The target was a DUF5071 domain-containing protein from Gammaproteobacteria. Its binding site was a mostly helical surface, with hydrophobic side chains set among charged and polar ones.

Target sequence: MKKQQSGCGSGSVKGFSTGSLYGIYTMRLVPVDKFDDEACENMMAASNEDLVPYIDDLLECLQDLNWPIAGPVSERLSTLGVELVKPVLDVLNSDDDVWKYWIVSHFLYQVEKEVFQLCRFKLNSIKLHPTKGEVEEEVHDVVCELLLARKTA

Starting sequence of the 70-residue minibinder: PPPGSSGLSPEERRERLEEIERALAEELEEQIAFAAEKASTMSPSQLRIVLEVILNNARLFVSKLREVAQ

This is the structural model for those sequences.
């Protein structure tokens, strides 16, 4: 990769090749608000290994998919492997039905097959015996749609 | 059988339990088969994650059966 000339460039580009590695020392991987493009760029450039400790925090960015950074966060996070499963199941087991709705209706369409397969037990549990909140917030509806859309042979 | 669990007759409750038991047991069997098939290709830490998920699902399965059966 070509080195950039001096100064404060995009943090993620400078994070790996020089002793003046501003992005590494001050790299924030979790957006703090809906306009935090710097953290979002750092997150997209980070390795999967570096993101694993932040999966819970990054999933919190998906509580409102109307945020401009929610799409990029969802897409980048979805490439992680089985390390996603417990954090996702923690959301699905919670009482935050709006958060469940977004995880089911968007994020779980993007995750790898093996991650989805490991979430299917909980998804079928919601399909078969939803809570009142899961019905009212349409979580049950989107779970049923997801299970049909991602059938495995 | 009607949707939901409230107001179920004894026979409807039994049928609901059988449906839940069959569907969720099949998912557990598939996850166990996945773990067995992939065990040699996963790292020890990845396999531990997968096994912990299966164990937690088994706990949820028992909990669901107890809720329906009362």
């Amino acid at each position: 990769m070509k080195k950039q000339q001096s100064g404060c460039g995009s943090g993620s580009v400078k994070g790996f090749s020089t002793g003046s590695l501003y992005g590494i020392y001050t790299m924030r991987l979790v957006p703090v608000d809906k306009f935090d493009d710097e953290a979002c760029e750092n997150m997209m450039a980070a390795s999967n290994e570096d993101l694993v400790p932040y999966i819970d925090d990054l999933l919190e960015c998906l509580q409102d998919l109307n945020w401009p950074i929610a799409g990029p966060v969802s897409e980048r996070l979805s490439t992680l492997g089985v390390e996603l499963v417990k954090p996702v199941l923690d959301v699905l087991n919670s009482d935050d039905d709006v958060w469940k709705y977004w995880i089911v209706s968007h994020f779980l369409y993007q995750v790898e097959k093996e991650v989805f397969q490991l979430c299917r037990f909980k998804l079928n549990s919601i399909k078969l015996h939803p809570t009142k909140g899961e019905v009212e917030e349409e979580v049950h509806d989107v779970v049923c749609e997801l299970l049909l859309a991602r059938k495995t042979a | 059988p009607p949707p939901g669990s409230s107001g179920l007759s004894p026979e409807e409750r039994r049928e609901r339990l059988e449906e839940i038991e069959r569907a969720l047991a099949e998912e557990l069997e598939e996850q166990i088969a996945f773990a067995a098939e992939k065990a040699s290709t996963m790292s020890p830490s990845q396999l531990r994650i997968v096994l912990e998920v299966i164990l937690n699902n088994a706990r949820l399965f028992v909990s669901k059966l107890r809720e329906v059966a009362q």

The binder's first helix lay along the target from Glu114 to Leu128, passing Arg120, Phe121 and Asn124. Its second helix ran from a patch around the target's Val82, Val85 and Leu89, past Phe121, to the loop residue His129. Throughout, residues numbered above 70 belong to the target and the rest to the binder. All structures and changes in binding were predicted by computer, and none was measured in the laboratory. Each mutant was made from the running best, initially the starting design, and compared with it.

The mutation L24V yielded a binder predicted to grip the target far less firmly than the starting design. Leu24, on the binder's first helix, had rested against the target's Phe121, Asn124, Ser125 and Leu128, whereas valine reached only Phe121. Valine is also hydrophobic, but it is a carbon shorter and probably could not span this surface. Elsewhere, the binder's Gln31 lost its hydrogen bond to the backbone of Leu118, and a new salt bridge from Glu52 to the target's Lys86 did not compensate. The mutation was discarded.

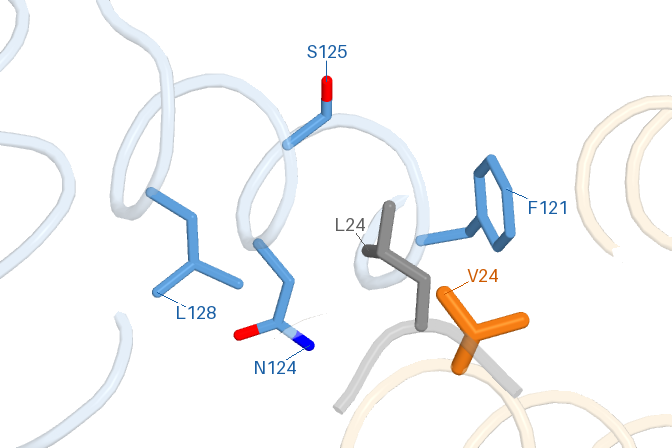
L24V beside the target's Phe121, Asn124, Ser125 and Leu128, with the old side chain in gray, the new one in orange and target residues in blue. These views use one predicted model apiece and draw its polar contacts as dashes; the text goes by what most predictions agree on, which may be fewer bonds.

Calculations indicated that E19L, E27G and I49Q together strongly disfavored complex formation. Glu19 had touched the target's Leu128, Ile49 had covered Val82 and Glu83, and Glu27 had lain against Phe121 while forming a salt bridge with Arg120 and a hydrogen bond with Asn124. The mutant could not be placed reliably on the target, so its contacts were unknown. Glycine lacks a side chain and tends to loosen helices, making E27G a plausible but unproven cause. None of the mutations was kept.

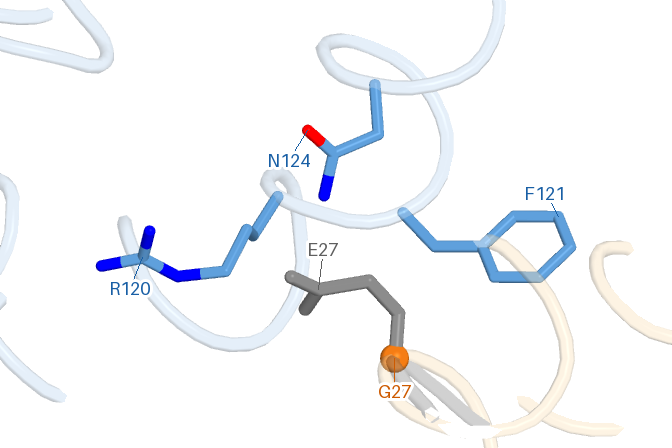
E27G with the target's Arg120, Phe121 and Asn124.

The predicted effect of E27D, V50Y and N57F was to reduce binding sharply. Again, no trustworthy arrangement of the complex emerged. On the second helix, Val50 had sat against the target's Val82 and Leu118, and Asn57 against Phe121. Aromatic rings may have been too bulky for these places, while aspartate shortened the side chain that reached Arg120. The starting design remained the running best.

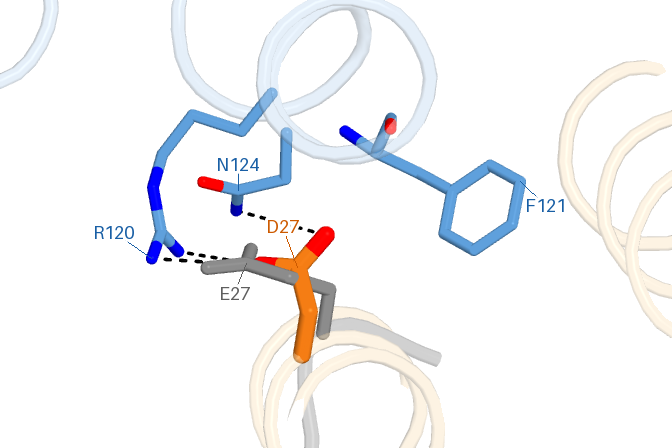
E27D near the target's Arg120, Phe121 and Asn124.

Combining S5N, F34P and E67N gave a binder expected to hold the target less firmly. Positions 5 and 67 made no lasting contact before or after. Phe34 had leaned on the target's Glu114, Gln117 and Leu118, and proline gave up these contacts, although the binder's Lys38 gained a salt bridge with Glu114. Loss of the ring, perhaps compounded by proline's distortion of the helix, was the likeliest explanation. The mutant was set aside.

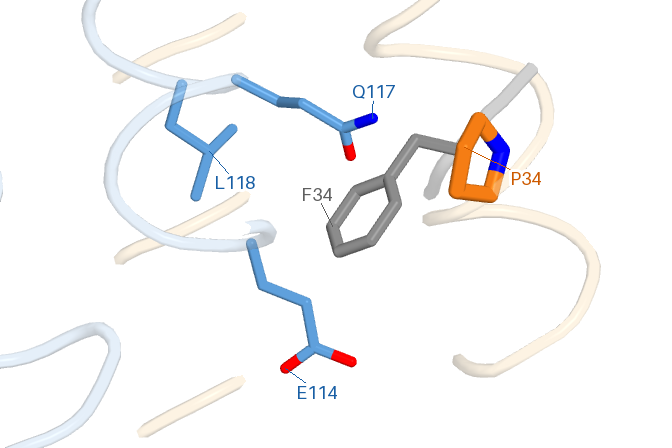
F34P with the target's Glu114, Gln117 and Leu118.

In the calculations, I20F, E27D and L28Y disfavored formation of the complex. Phe20 still met the target's Leu128, and Tyr28 still met Phe121. Asp27 retained the salt bridge, the hydrogen bond and the contact with Phe121, but no longer nestled against Arg120 and Asn124. The shorter acid may have fitted less closely, though its effect could not be separated from that of the new rings. These mutations were also dropped.

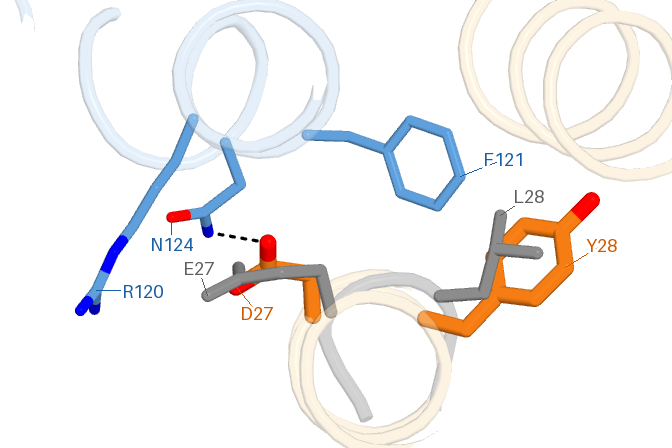
E27D and L28Y with the target's Arg120, Phe121 and Asn124.

What P2G, R16K and L55A did was boost predicted binding. Lys16, on the first helix, made a hydrogen bond to the backbone of the target's Leu128, just as arginine had. Neither position 2, in a loop, nor position 55, on the second helix, engaged the target consistently in either form. The contacts therefore did not explain the gain. This mutant became the running best, and all three mutations were carried forward.

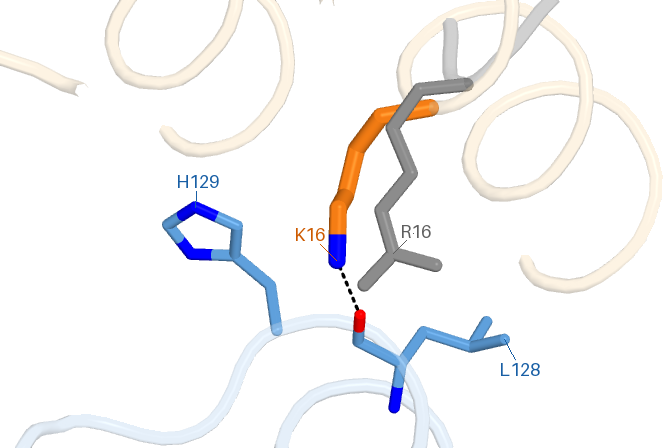
R16K beside the target's Leu128 and His129.

The mutations F34I, F61Y and E67I produced a binder modelled as gripping far less firmly than the new running best. Ile34 kept contact with the target's Gln117 but lost Glu114 and Leu118, suggesting that a smaller hydrophobic group could not replace the broad ring. Tyr61 stayed against Phe121, while Ile67 lost the contact that Glu67 made with His129 in the running best. The binder's Lys16 and Glu19 also let go of Leu128, and Val68 of His129. The mutant was rejected.

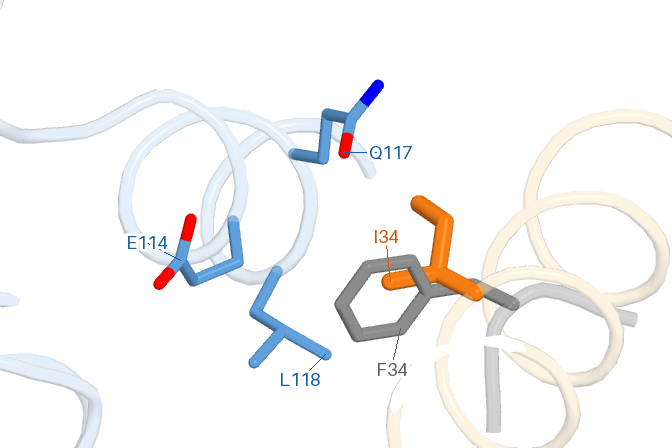
F34I with the target's Glu114, Gln117 and Leu118.

Calculations indicated that S45R was roughly neutral toward complex formation. Ser45, on the second helix, had no regular partner, whereas arginine formed a salt bridge with the target's Glu83. Exposed ion pairs often contribute little, because water already solvates both charges and a flexible side chain must lose freedom to pair. That may have been the case here, and serine was retained.

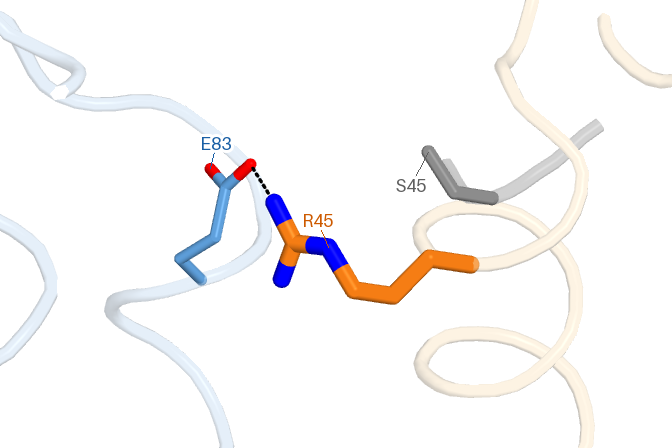
S45R and the target's Glu83.

The computed effect of N57S was to strengthen binding. Serine, like asparagine, sat against the target's Phe121, and the gain came even though the binder's Gln31 lost a hydrogen bond to the backbone of Gln117 and its close packing with Leu118. No new contact accounted for the result. Possibly the smaller side chain fitted more easily beside the ring, or spared the cost of burying an amide. N57S joined the running best.

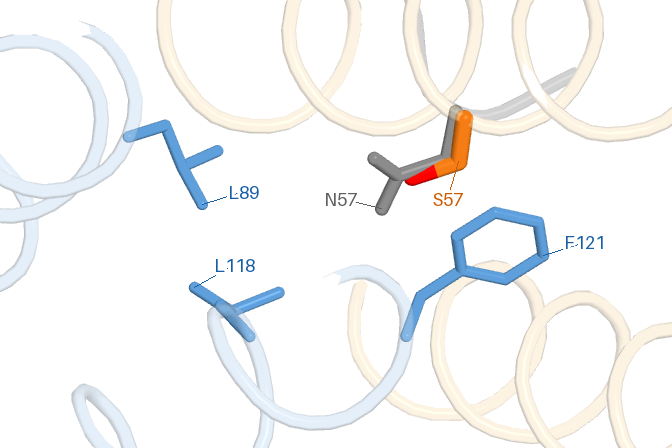
N57S with the target's Leu89, Leu118 and Phe121.

Together, E30W, F34W and V53M yielded a binder predicted to hold the target much less firmly. Trp30 lay against the target's Gln117 and Arg120 but could not reproduce the salt bridge from Glu30 to Arg120. Trp34 kept the partners of phenylalanine and added a hydrogen bond to Gln117, and Met53 reached Lys86 as well as Val85 and Leu89. However, the binder's Glu19, Gln46 and Val50 lost interactions with Leu128, Glu83 and Val82, respectively. The added bulk may have shifted the helices, or the missing charge may have mattered. The mutant was discarded.

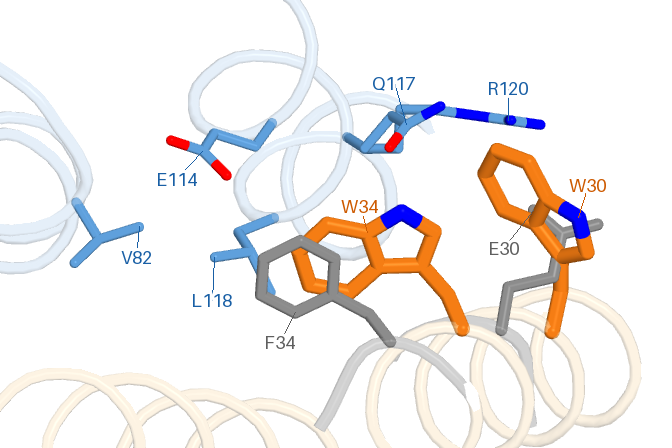
F34W and E30W with the target's Val82, Glu114, Gln117, Leu118 and Arg120.

Made alone, E27D was calculated to disfavor complex formation. Aspartate still touched the target's Arg120 and Phe121 and hydrogen-bonded to Asn124, but lost the salt bridge with Arg120 and the close fit against Asn124. Among other shifts, the binder's Lys64 and Val68 lost interactions with His129. Since both acids carry the same charge, this mutant pointed to the extra reach of glutamate as the useful property. Glu27 stayed.

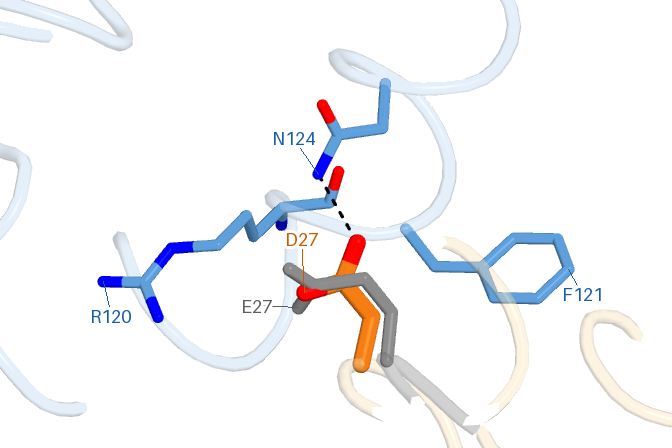
E27D alongside the target's Arg120, Phe121 and Asn124.

What S57V did was reduce predicted binding. Valine remained against the target's Phe121, but the binder's Leu24 lost contact with Phe121, Asn124 and Leu128, and gains at Gln31, Ile49 and Val53 did not make up for it. A branched side chain here may have altered how the first helix was seated. Serine had now outperformed both asparagine and valine, consistent with limited room beside the ring, and it was kept.

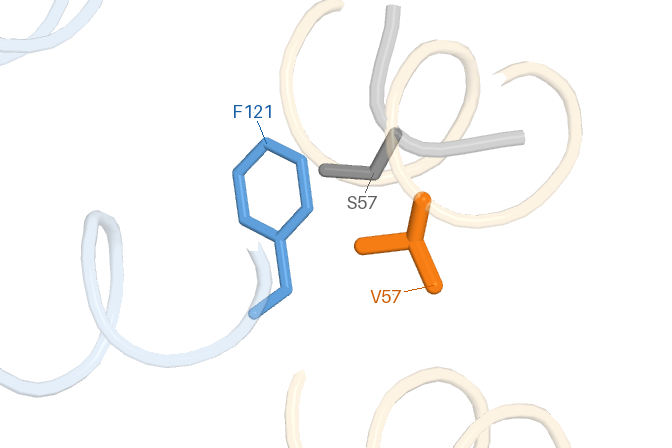
S57V beside the target's Phe121.

L28I gave a binder expected to grip less firmly than the running best. Both isomers touched the target's Phe121, but with isoleucine the binder's Leu24 drew away from Asn124 and Leu128, and Glu27 fitted less closely against Asn124, although new contacts appeared at Gln31, Val53 and Ala58. Moving the branch nearer the backbone apparently disturbed neighbors along the helix. Leucine was retained.

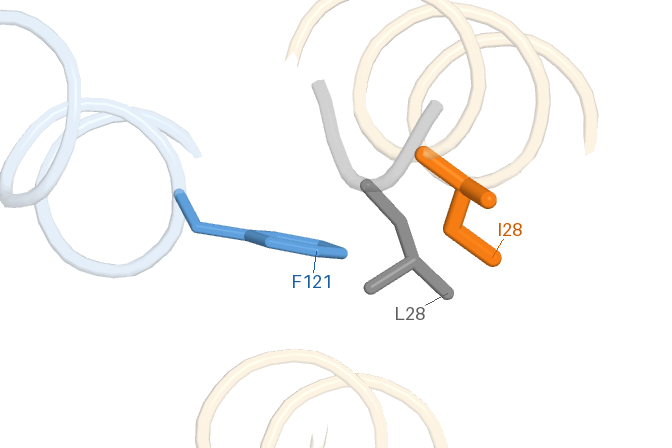
L28I beside the target's Phe121.

According to the calculations, F34T, K64Q and E67N strongly disfavored the complex. Thr34 only grazed the target's Gln117, where phenylalanine had also covered Glu114 and Leu118. Gln64 stayed against His129 but exchanged a hydrogen bond to its backbone for one to Ser125, and Asn67 lost contact with His129. The binder's Glu27 also lost its hydrogen bond to Asn124. Removing the ring at position 34 again coincided with a decline, though the other mutations could have contributed. None was carried forward.

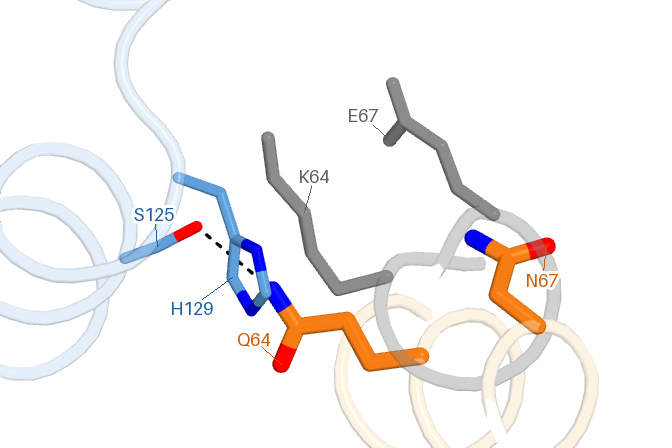
K64Q and E67N with the target's Ser125 and His129.

The net effect of K16R, Q31E and Q46M was to leave predicted binding about as it was. In the running best, Lys16 touched and hydrogen-bonded to the target's His129, while arginine bonded to the backbone of Leu128 instead. Glu31 lost the hydrogen bond that glutamine made to the backbone of Leu118 and merely brushed the surface. Met46 remained on Val82 without the hydrogen bond to Glu83. Either these polar contacts were worth little or the changes offset one another, and the running best was unchanged.

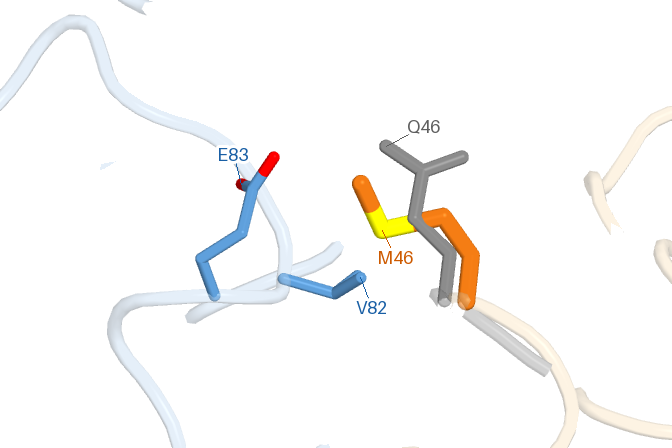
Q46M with the target's Val82 and Glu83.

I20V, L60E and E67T yielded a binder predicted to grip the target more firmly. Glu60 preserved the contacts of leucine with the target's Phe121 and Lys122, and added a salt bridge with Lys122 and a hydrogen bond to Ser125. The binder's Lys64 also settled against Ser125 and hydrogen-bonded to it. Val20 and Thr67 kept only faint contact with Leu128 and His129, respectively. Glutamate plausibly suited position 60 because its methylene groups could lie by the ring while its carboxylate met polar partners, but no mutant isolated that change. All three mutations were kept.

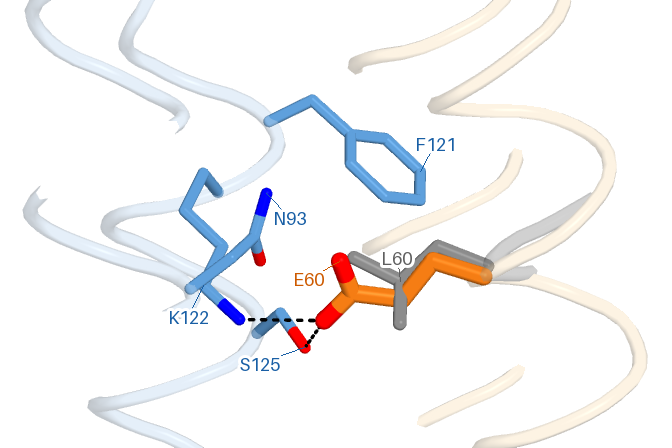
L60E with the target's Asn93, Phe121, Lys122 and Ser125.

This mutant was the best design overall, carrying P2G, R16K, I20V, L55A, N57S, L60E and E67T. Its predicted binding was far better than that of the starting design, and its interface was modelled with confidence.

Final sequence: PGPGSSGLSPEERREKLEEVERALAEELEEQIAFAAEKASTMSPSQLRIVLEVIANSAREFVSKLRTVAQ

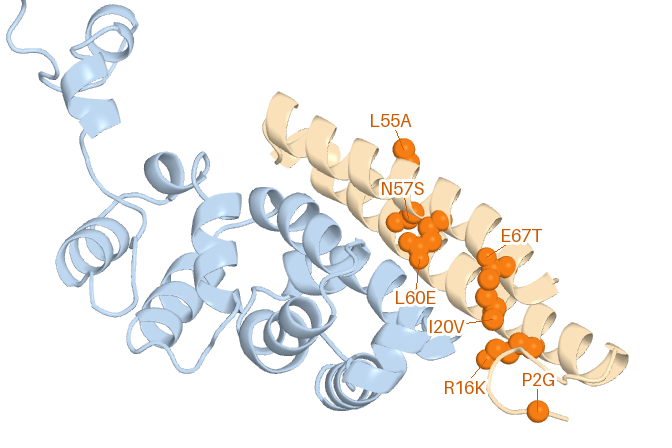
The whole final complex, with the target in pale blue, the binder in pale orange and side chains that differ from the start as orange spheres.

The predictions favored a binder that enclosed the target's Phe121 with closely fitted side chains. Single mutations gave the clearest evidence, supporting leucine at binder positions 24 and 28, a small serine at 57, and a glutamate at 27 long enough to engage both Arg120 and Asn124. Combined mutations suggested, less certainly, phenylalanine at 34 to cover the target's Glu114, Gln117 and Leu118, and glutamates at 30 and 60 to pair with Arg120 and Lys122. In the best design, Val50 and Val53 covered the target's hydrophobic patch around Val82 and Val85, while Lys64 held Ser125 and His129. The predictions argued against the β-branched replacements tried at 24, 28 and 57, against shortening residue 27, and against combinations that put glycine or proline in the first helix or crowded the interface with larger aromatic rings. They favored preserving the fit around Phe121 over simply adding contacts.